The target is the molybdopterin synthase sulfur carrier subunit from Gammaproteobacteria.

Target sequence: MIQITYFGRFKTILNITTENLAWSCGTSVDLLNLLKGRDELWRTTLSEDQVFRVVVNNEICYEETAIKVGDHVALLPPVTGG

Starting binder sequence: DLMLRKAIKILRELVAKKEYEEGFKLVEKVKKKFPENVEVKALFFVIVALLMRKNGFDEDDAKKIIEQLVSLIKDDKELYDRYYPLVQ

Here is the predicted structure of the unmutated complex.
């Protein structure tokens, strides 16, 4: 299991704050593809044309990053106004 | 490292002056260069929490970031006393 926390517009649009997801191994790209595969709303909300950050265990990931069982993942939309 | 200490001083000044967007730009650069430095990580969380409050994220979002900050610094009295008051 991994835990995912949704911030800002992700929380509001997807109507979810946290979830535990079955996970064996993969990367941040694998996780995003899994979430986007849920339905059209998830796909559009997390689309590649949206600038946001994946945070794994309190570390911002600027590149594809391994995600392990027990990790805490956050999806963080832009926090700046511009 | 002298470069790191100077960057941290500038970041603290930017936070004190409430220049959070400029602080965010700098802290991301410093974090990339010194990814394991605890004070840089703490400044990152402080700036993110304060930007969230400024830019209309709800308080629950800010509180979650503050929880990450506390988890990082709770056992370092100097860092806790320095940074937690900025976000409480």
């Amino acid at each position: 299991m991994i835990q995912i926390t949704y911030f800002g517009r992700f929380k509001t649009i997807l109507n979810i704050t946290t979830e535990n997801l079955a996970w064996s191994c993969g990367t941040s790209v694998d996780l995003l593809n899994l979430l986007k595969g849920r339905d059209e709303l998830w796909r559009t909300t997390l689309s590649e044309d949206q600038v946001f950050r994946v945070v794994v265990n309190n570390e911002i990931c600027y590149e594809e990053t391994a995600i392990k069982v027990g990790d805490h993942v956050a999806l963080l939309p832009p926090v700046t106004g511009g | 490292d002298l470069m790191l200490r100077k960057a941290i001083k500038i970041l603290r000044e930017l936070v004190a002056k409430k220049e959070y967007e400029e602080g965010f730009k700098l802290v991301e650069k410093v974090k990339k260069k010194f990814p394991e430095n605890v004070e840089v990580k703490a400044l990152f969380f402080v700036i993110v929490a304060l930007l969230m409050r400024k830019n209309g994220f709800d308080e629950d979002d800010a509180k979650k970031i503050i929880e990450q900050l506390v988890s990082l610094i709770k056992d370092d009295k100097e860092l806790y006393d320095r940074y937690y008051p900025l976000v409480q």

Every structure and binding outcome described here is a computational prediction rather than a measurement.

## Variant 1: K41Q

Problem: In the starting design, our first reference, binder Lys41 forms a salt bridge with target Glu59. Predicted gain, loss or no change from K41Q?

Solution: No change. Gln41 makes no lasting contact with the target, which suggests that the bridge contributes little. The reference keeps Lys41.

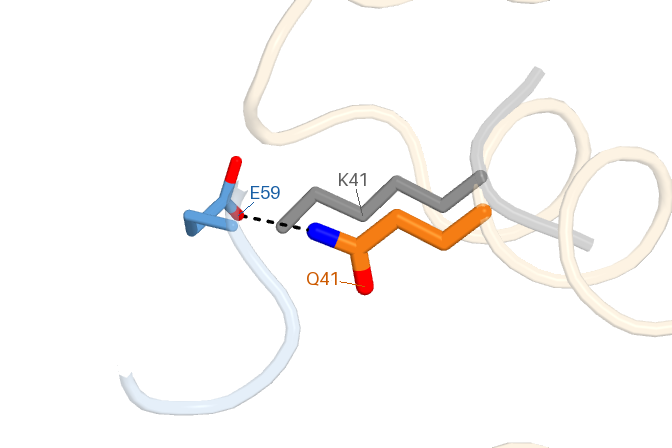
K41Q beside target Glu59, with the old side chain in gray, the new one in orange and the target in blue. Each close-up shows one of several predicted models, with close polar atoms joined by dashes; the discussion ignores those that don't recur across predictions.

## Variant 2: F45N/F57E

Problem: Binder Phe45 rests against target Asn58, and binder Phe57, in a loop, covers target Gly8, Pro77 and Val79. Is F45N/F57E predicted to bind more tightly than the reference?

Solution: No, far less tightly. The binder cannot be placed reliably, so its new contacts are unknown. Trading two aromatic rings for polar groups probably removes hydrophobic packing, though neither mutation can be blamed individually.

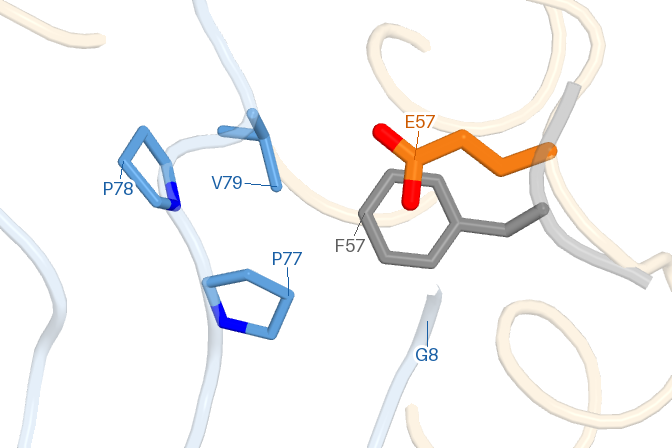
F57E with target Gly8, Pro77, Pro78 and Val79.

## Variant 3: D61W

Problem: Asp61, in binder helix 4, touches the target's Phe7, hydrogen bonds to its Gly8 backbone and pairs with its Lys11. Where is D61W predicted to land relative to the reference?

Solution: Far below it, with no dependable bound structure. Tryptophan cannot form the salt bridge and is probably too bulky for this site.

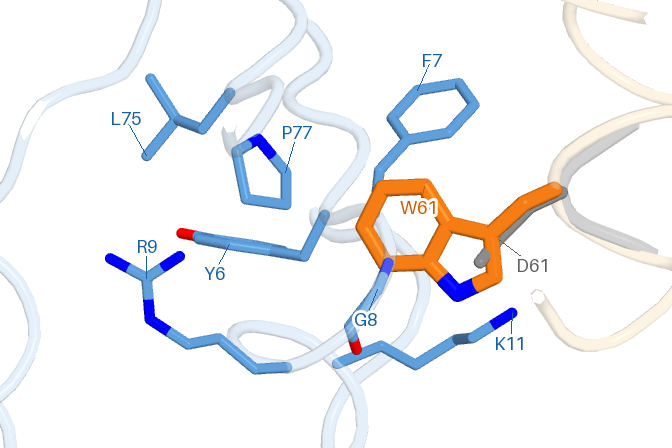
D61W laid onto the reference pose, near target Phe7, Gly8, Lys11 and Pro77.

## Variant 4: K41R

Problem: Lys41 reaches from binder helix 3 to the negative charge of target Glu59. Predicted gain, loss or no change from K41R?

Solution: No change. Arg41 preserves the salt bridge. Lysine, arginine and glutamine all fare about equally, so the position appears tolerant, and the reference stays.

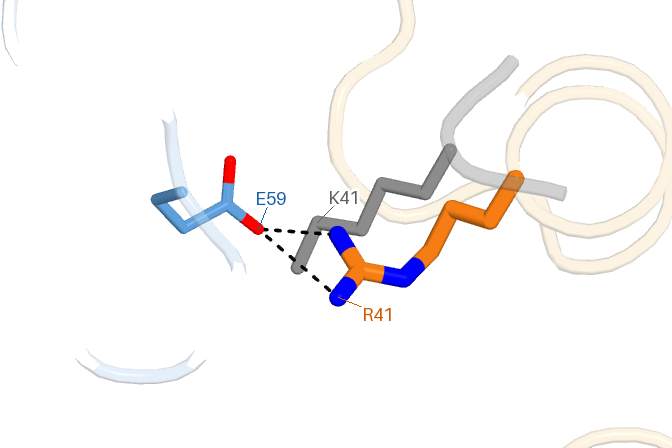
K41R beside target Glu59.

## Variant 5: F24H/M52I

Problem: Binder Phe24 lies against target Val79 and Thr80, while binder Met52 meets target Phe7 and Val79. Is F24H/M52I expected to bind more tightly than the reference?

Solution: No, much less tightly, and no trustworthy complex emerges. Histidine adds polarity, while branched isoleucine lacks methionine's reach and flexibility. Either could disturb the packing around target Val79.

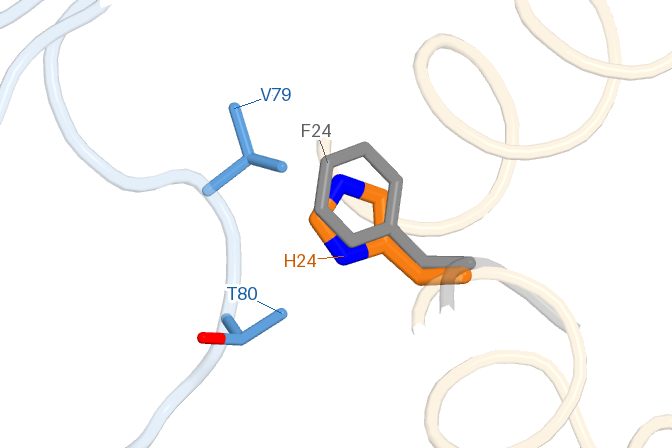
F24H with target Val79 and Thr80.

## Variant 6: F44I/N55Y

Problem: In binder helix 3, Phe44 contacts target Ile60, and Asn55 hydrogen bonds to the backbone of target Val79. Where does the prediction put F44I/N55Y relative to the reference?

Solution: Far below it. The binding arrangement becomes uncertain. Tyrosine is probably too long to reproduce asparagine's hydrogen bond, although the isoleucine may also contribute.

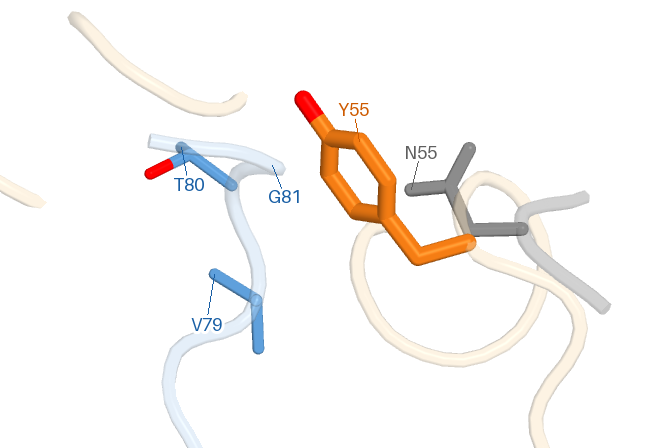
N55Y with target Val79, Thr80 and Gly81.

## Variant 7: L51K

Problem: Leu51, in binder helix 3, sits against Val79 in the target's tail. Predicted gain, loss or no change from L51K?

Solution: A large loss, leaving no well-defined position for the binder. Lysine likely brings a charge into a hydrophobic contact, where shedding its surrounding water is costly.

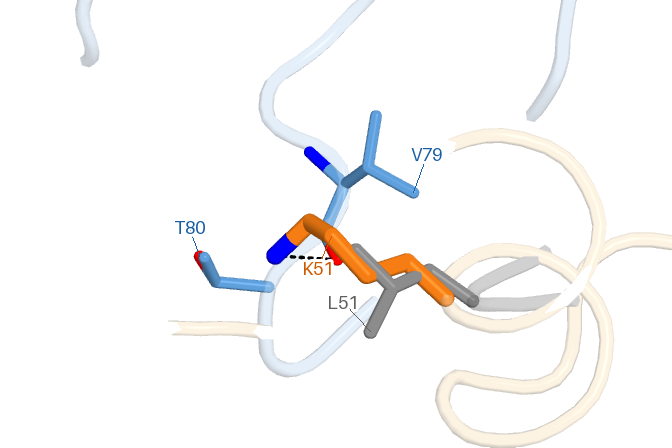
L51K near target Val79 and Thr80.

## Variant 8: K64F

Problem: Lys64, in binder helix 4, lies along Thr5 and Phe7 of a target strand. Is K64F predicted to bind more tightly than the reference?

Solution: No, less tightly. Phe64 touches target Phe7 and Val55 but leaves Thr5. Binder Lys32, Lys41 and Ile65 lose their respective contacts with target Tyr62, Glu59 and Phe7, suggesting that the ring shifts the whole binder.

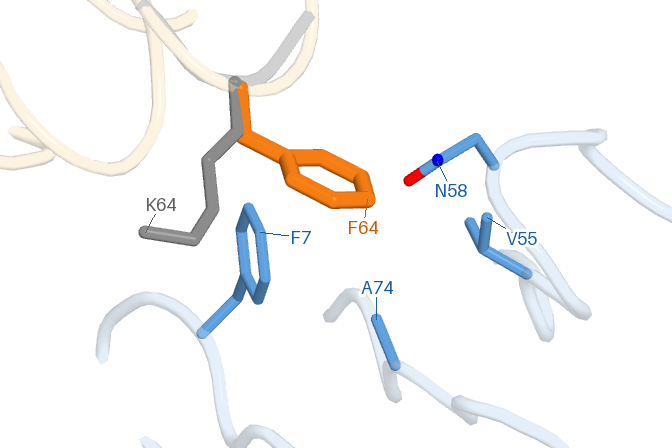
K64F with the old binder laid onto the new pose, near target Phe7, Val55, Asn58 and Ala74.

## Variant 9: F24L

Problem: Phe24, in binder helix 2, contacts target Val79 and Thr80. Where is F24L predicted to land relative to the reference?

Solution: Far above it. Leu24 contacts target Phe52 instead. Binder Glu28 and Phe44 also reach that ring, and binder Lys31 meets target Tyr62. The smaller hydrophobic side chain may let helix 2 settle against these aromatics. This variant becomes the reference.

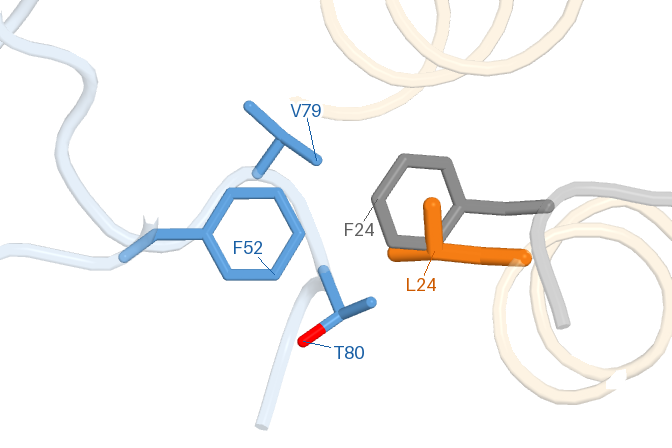
F24L with target Phe52, Val79 and Thr80.

## Variant 10: L51V

Problem: In the reference carrying F24L, binder Leu51 still touches target Val79. Predicted gain, loss or no change from L51V?

Solution: Loss. Val51 touches target Val79 and Thr80, but binder Glu28 and Phe44 lose their packing against target Tyr62 and Phe52, respectively. The shorter side chain may tilt the binder toward the target's tail.

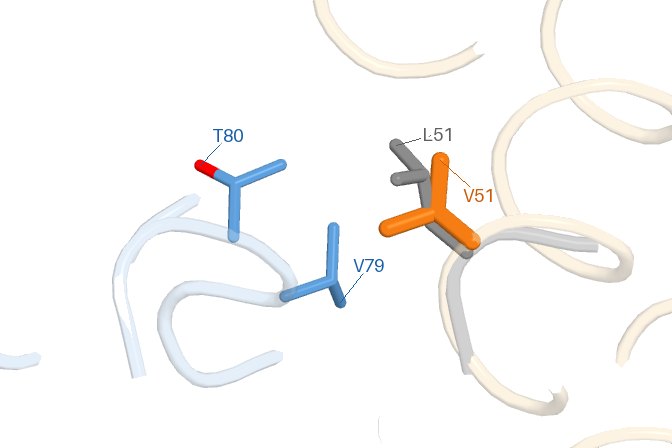
L51V beside target Val79 and Thr80.

## Variant 11: L51M

Problem: Methionine is longer and more flexible than binder Leu51, which rests on target Val79. Is L51M expected to bind more tightly than the reference?

Solution: No, less tightly. Met51 reaches target Val79 and Thr80, while binder Phe44 parts from target Phe52. With lysine, valine and methionine all falling short, leucine's shape seems to matter alongside its hydrophobicity.

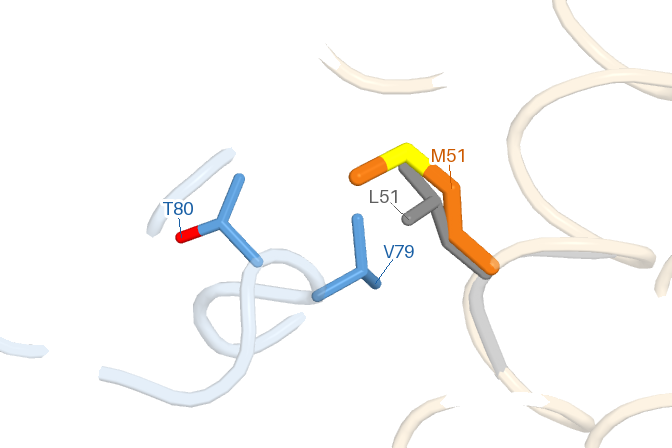
L51M beside target Val79 and Thr80.

## Variant 12: E21K/E28K

Problem: Binder Glu21 touches target Thr80. Binder Glu28 lies against the target's Phe52 and Tyr62 and forms a salt bridge with its Arg53. Where does the prediction put E21K/E28K relative to the reference?

Solution: Far below it. Lys21 still touches target Thr80 and Lys28 still touches target Tyr62, but Lys28 puts a positive charge beside target Arg53. Binder Lys32 loses target Tyr62, and binder Ser71 loses a hydrogen bond to target Asn58. Repulsion replacing attraction is a likely cause, though neither mutation is tested alone.

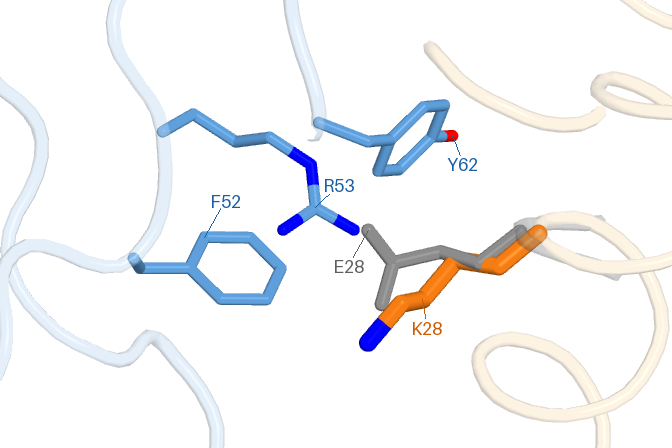
E28K with target Phe52, Arg53 and Tyr62.

## Variant 13: I65Y

Problem: Ile65, in binder helix 4, leans on target Phe7. Predicted gain, loss or no change from I65Y?

Solution: A large loss. Tyr65 keeps that contact and binder Phe57 gains target Pro78, but binder Leu24 and Glu28 leave target Phe52, and Glu28 also stops packing against target Tyr62. The larger ring may lever helix 2 out of place.

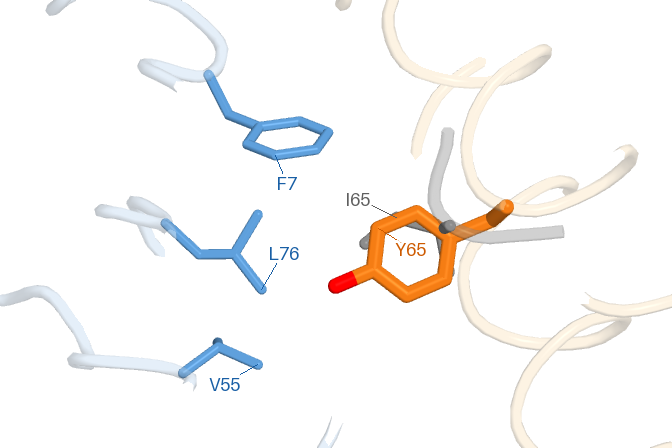
I65Y with target Phe7, Val55 and Leu76.

## Variant 14: E28Q/M52W

Problem: Binder Glu28 engages target Phe52, Arg53 and Tyr62, while binder Met52 spans target Phe7 and Val79. Is E28Q/M52W predicted to bind more tightly than the reference?

Solution: No, far less tightly. The modelled complex is too uncertain to show contacts. Glutamine gives up the charge that pairs with target Arg53, and tryptophan may overfill the methionine site. Their effects cannot be separated.

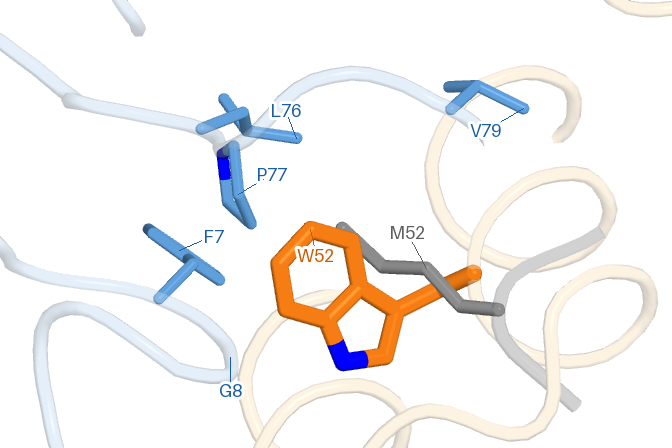
M52W among target Phe7, Gly8, Leu76, Pro77 and Val79.

## Variant 15: Q68M

Problem: Gln68, in binder helix 4, hydrogen bonds to target Asn58 and the backbone of target Asn57. Where is Q68M predicted to land relative to the reference?

Solution: Above it. Met68 rests against target Asn58 without those hydrogen bonds, and binder Phe44 loses target Phe52. Nonpolar packing may serve better here because interface hydrogen bonds often only replace bonds to water. Q68M joins F24L in the reference.

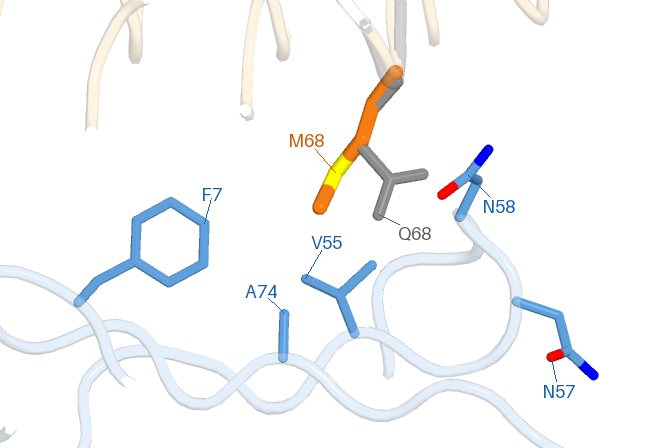
Q68M near target Phe7, Val55, Asn57 and Asn58.

## Variant 16: L24Y/L72V

Problem: Binder Leu24 contacts target Phe52, while binder Leu72 has no consistent partner on the target. Predicted gain, loss or no change from L24Y/L72V?

Solution: Loss. Tyr24 moves to target Val79 and Thr80, and Val72 finds no lasting contact. Binder Glu28 loses its packing against target Phe52 and Tyr62, while target Ile60 gains binder Lys31 and loses binder Phe45. The resemblance to binder Phe24 suggests that an aromatic ring fits poorly here, though L24Y is not isolated.

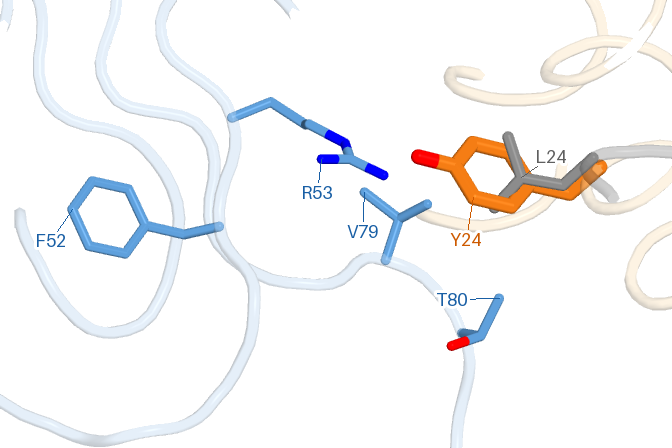
L24Y with target Phe52, Arg53, Val79 and Thr80.

## Variant 17: F44Q

Problem: Binder Phe44 sits against Ile60 in a target loop. Is F44Q expected to bind more tightly than the reference?

Solution: No, about as tightly. Gln44 retains target Ile60 and hydrogen bonds to target Tyr62. Binder Lys31 gains polar bonds to target Glu59 and Ile60, and binder Met68 reaches target Val55. However, binder Leu24 and Glu28 leave target Phe52, and binder Glu21 leaves target Thr80. These changes may cancel out, and the reference keeps Phe44.

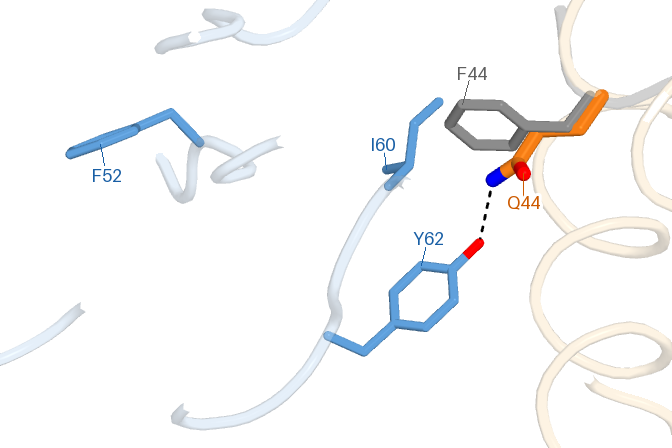
F44Q with target Phe52, Ile60 and Tyr62.

## Variant 18: M68L/L72V

Problem: In binder helix 4, Met68 touches target Asn58, while Leu72, one turn along, makes no persistent target contact. Where does the prediction put M68L/L72V relative to the reference?

Solution: Above it. Leu68 and Val72 both meet target Asn58. Binder Lys41 adds a hydrogen bond to that residue and contact with target Ile60, and binder Glu28 hydrogen bonds to target Tyr62. The compact pair may seat the target loop more snugly, though neither mutation earns the credit alone. Both enter the reference.

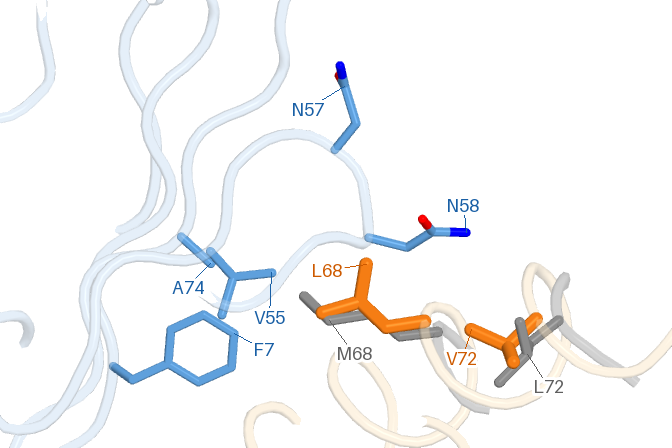
M68L/L72V near target Phe7, Val55, Asn57 and Asn58.

## Variant 19: F57S/D60Q

Problem: Binder Phe57 covers target Gly8, Pro77 and Val79, and binder Asp60 forms a salt bridge with target Lys11. Predicted gain, loss or no change from F57S/D60Q?

Solution: A large loss. Neither new residue holds a target contact, and target Thr80 now touches binder Leu51 instead of Glu21. The missing ring, the missing charge or both probably account for the drop.

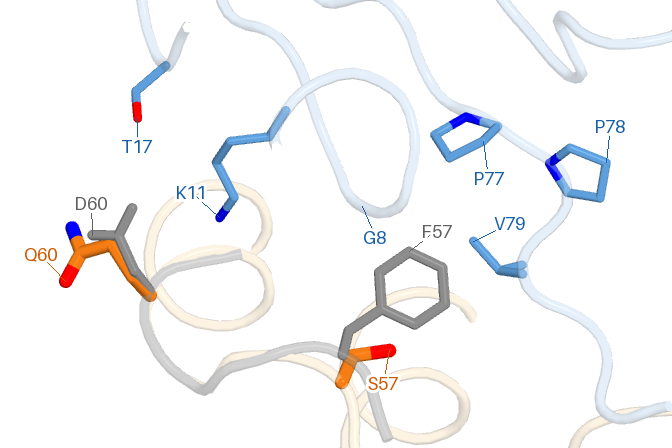
F57S/D60Q with target Gly8, Lys11, Pro77 and Val79.

## What the predictions favor

The best design is variant 18, which carries F24L/Q68L/L72V relative to the start and is predicted to bind far better.

Final binder sequence: DLMLRKAIKILRELVAKKEYEEGLKLVEKVKKKFPENVEVKALFFVIVALLMRKNGFDEDDAKKIIELLVSVIKDDKELYDRYYPLVQ

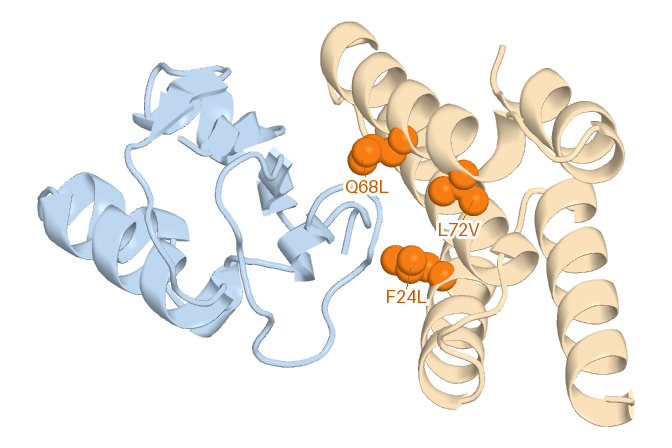
The final complex, with the target in pale blue, the binder in pale orange and side chains that differ from the start as orange spheres.

The predictions favor a closely fitted hydrophobic center, with binder Leu51, Met52, Phe57 and Ile65 covering target Phe7 and the stretch from Leu76 to Val79. Single mutations support leucine at 51 and isoleucine at 65. The evidence for binder Met52 and Phe57, like that for Phe45 and the hydrogen bond from Asn55 to the target backbone, comes only from paired mutations.

Around this center, compact aliphatic side chains do best: leucine at binder position 24 against target Phe52, and leucine with valine at 68 and 72 against target Asn58. Acidic residues are favored opposite the target's positive charges, with binder Glu28 facing target Arg53 and binder Asp58, Asp60 and Asp61 around target Lys11. Binder position 41 accepts glutamine or arginine, and 44 accepts glutamine.

The predictions argue against aromatic rings at binder positions 24, 61, 64 and 65, against lysine at 51, and probably against any positive charge at 28. A new local contact may not repay what the binder gives up elsewhere, so each side chain is best judged by how the whole interface sits.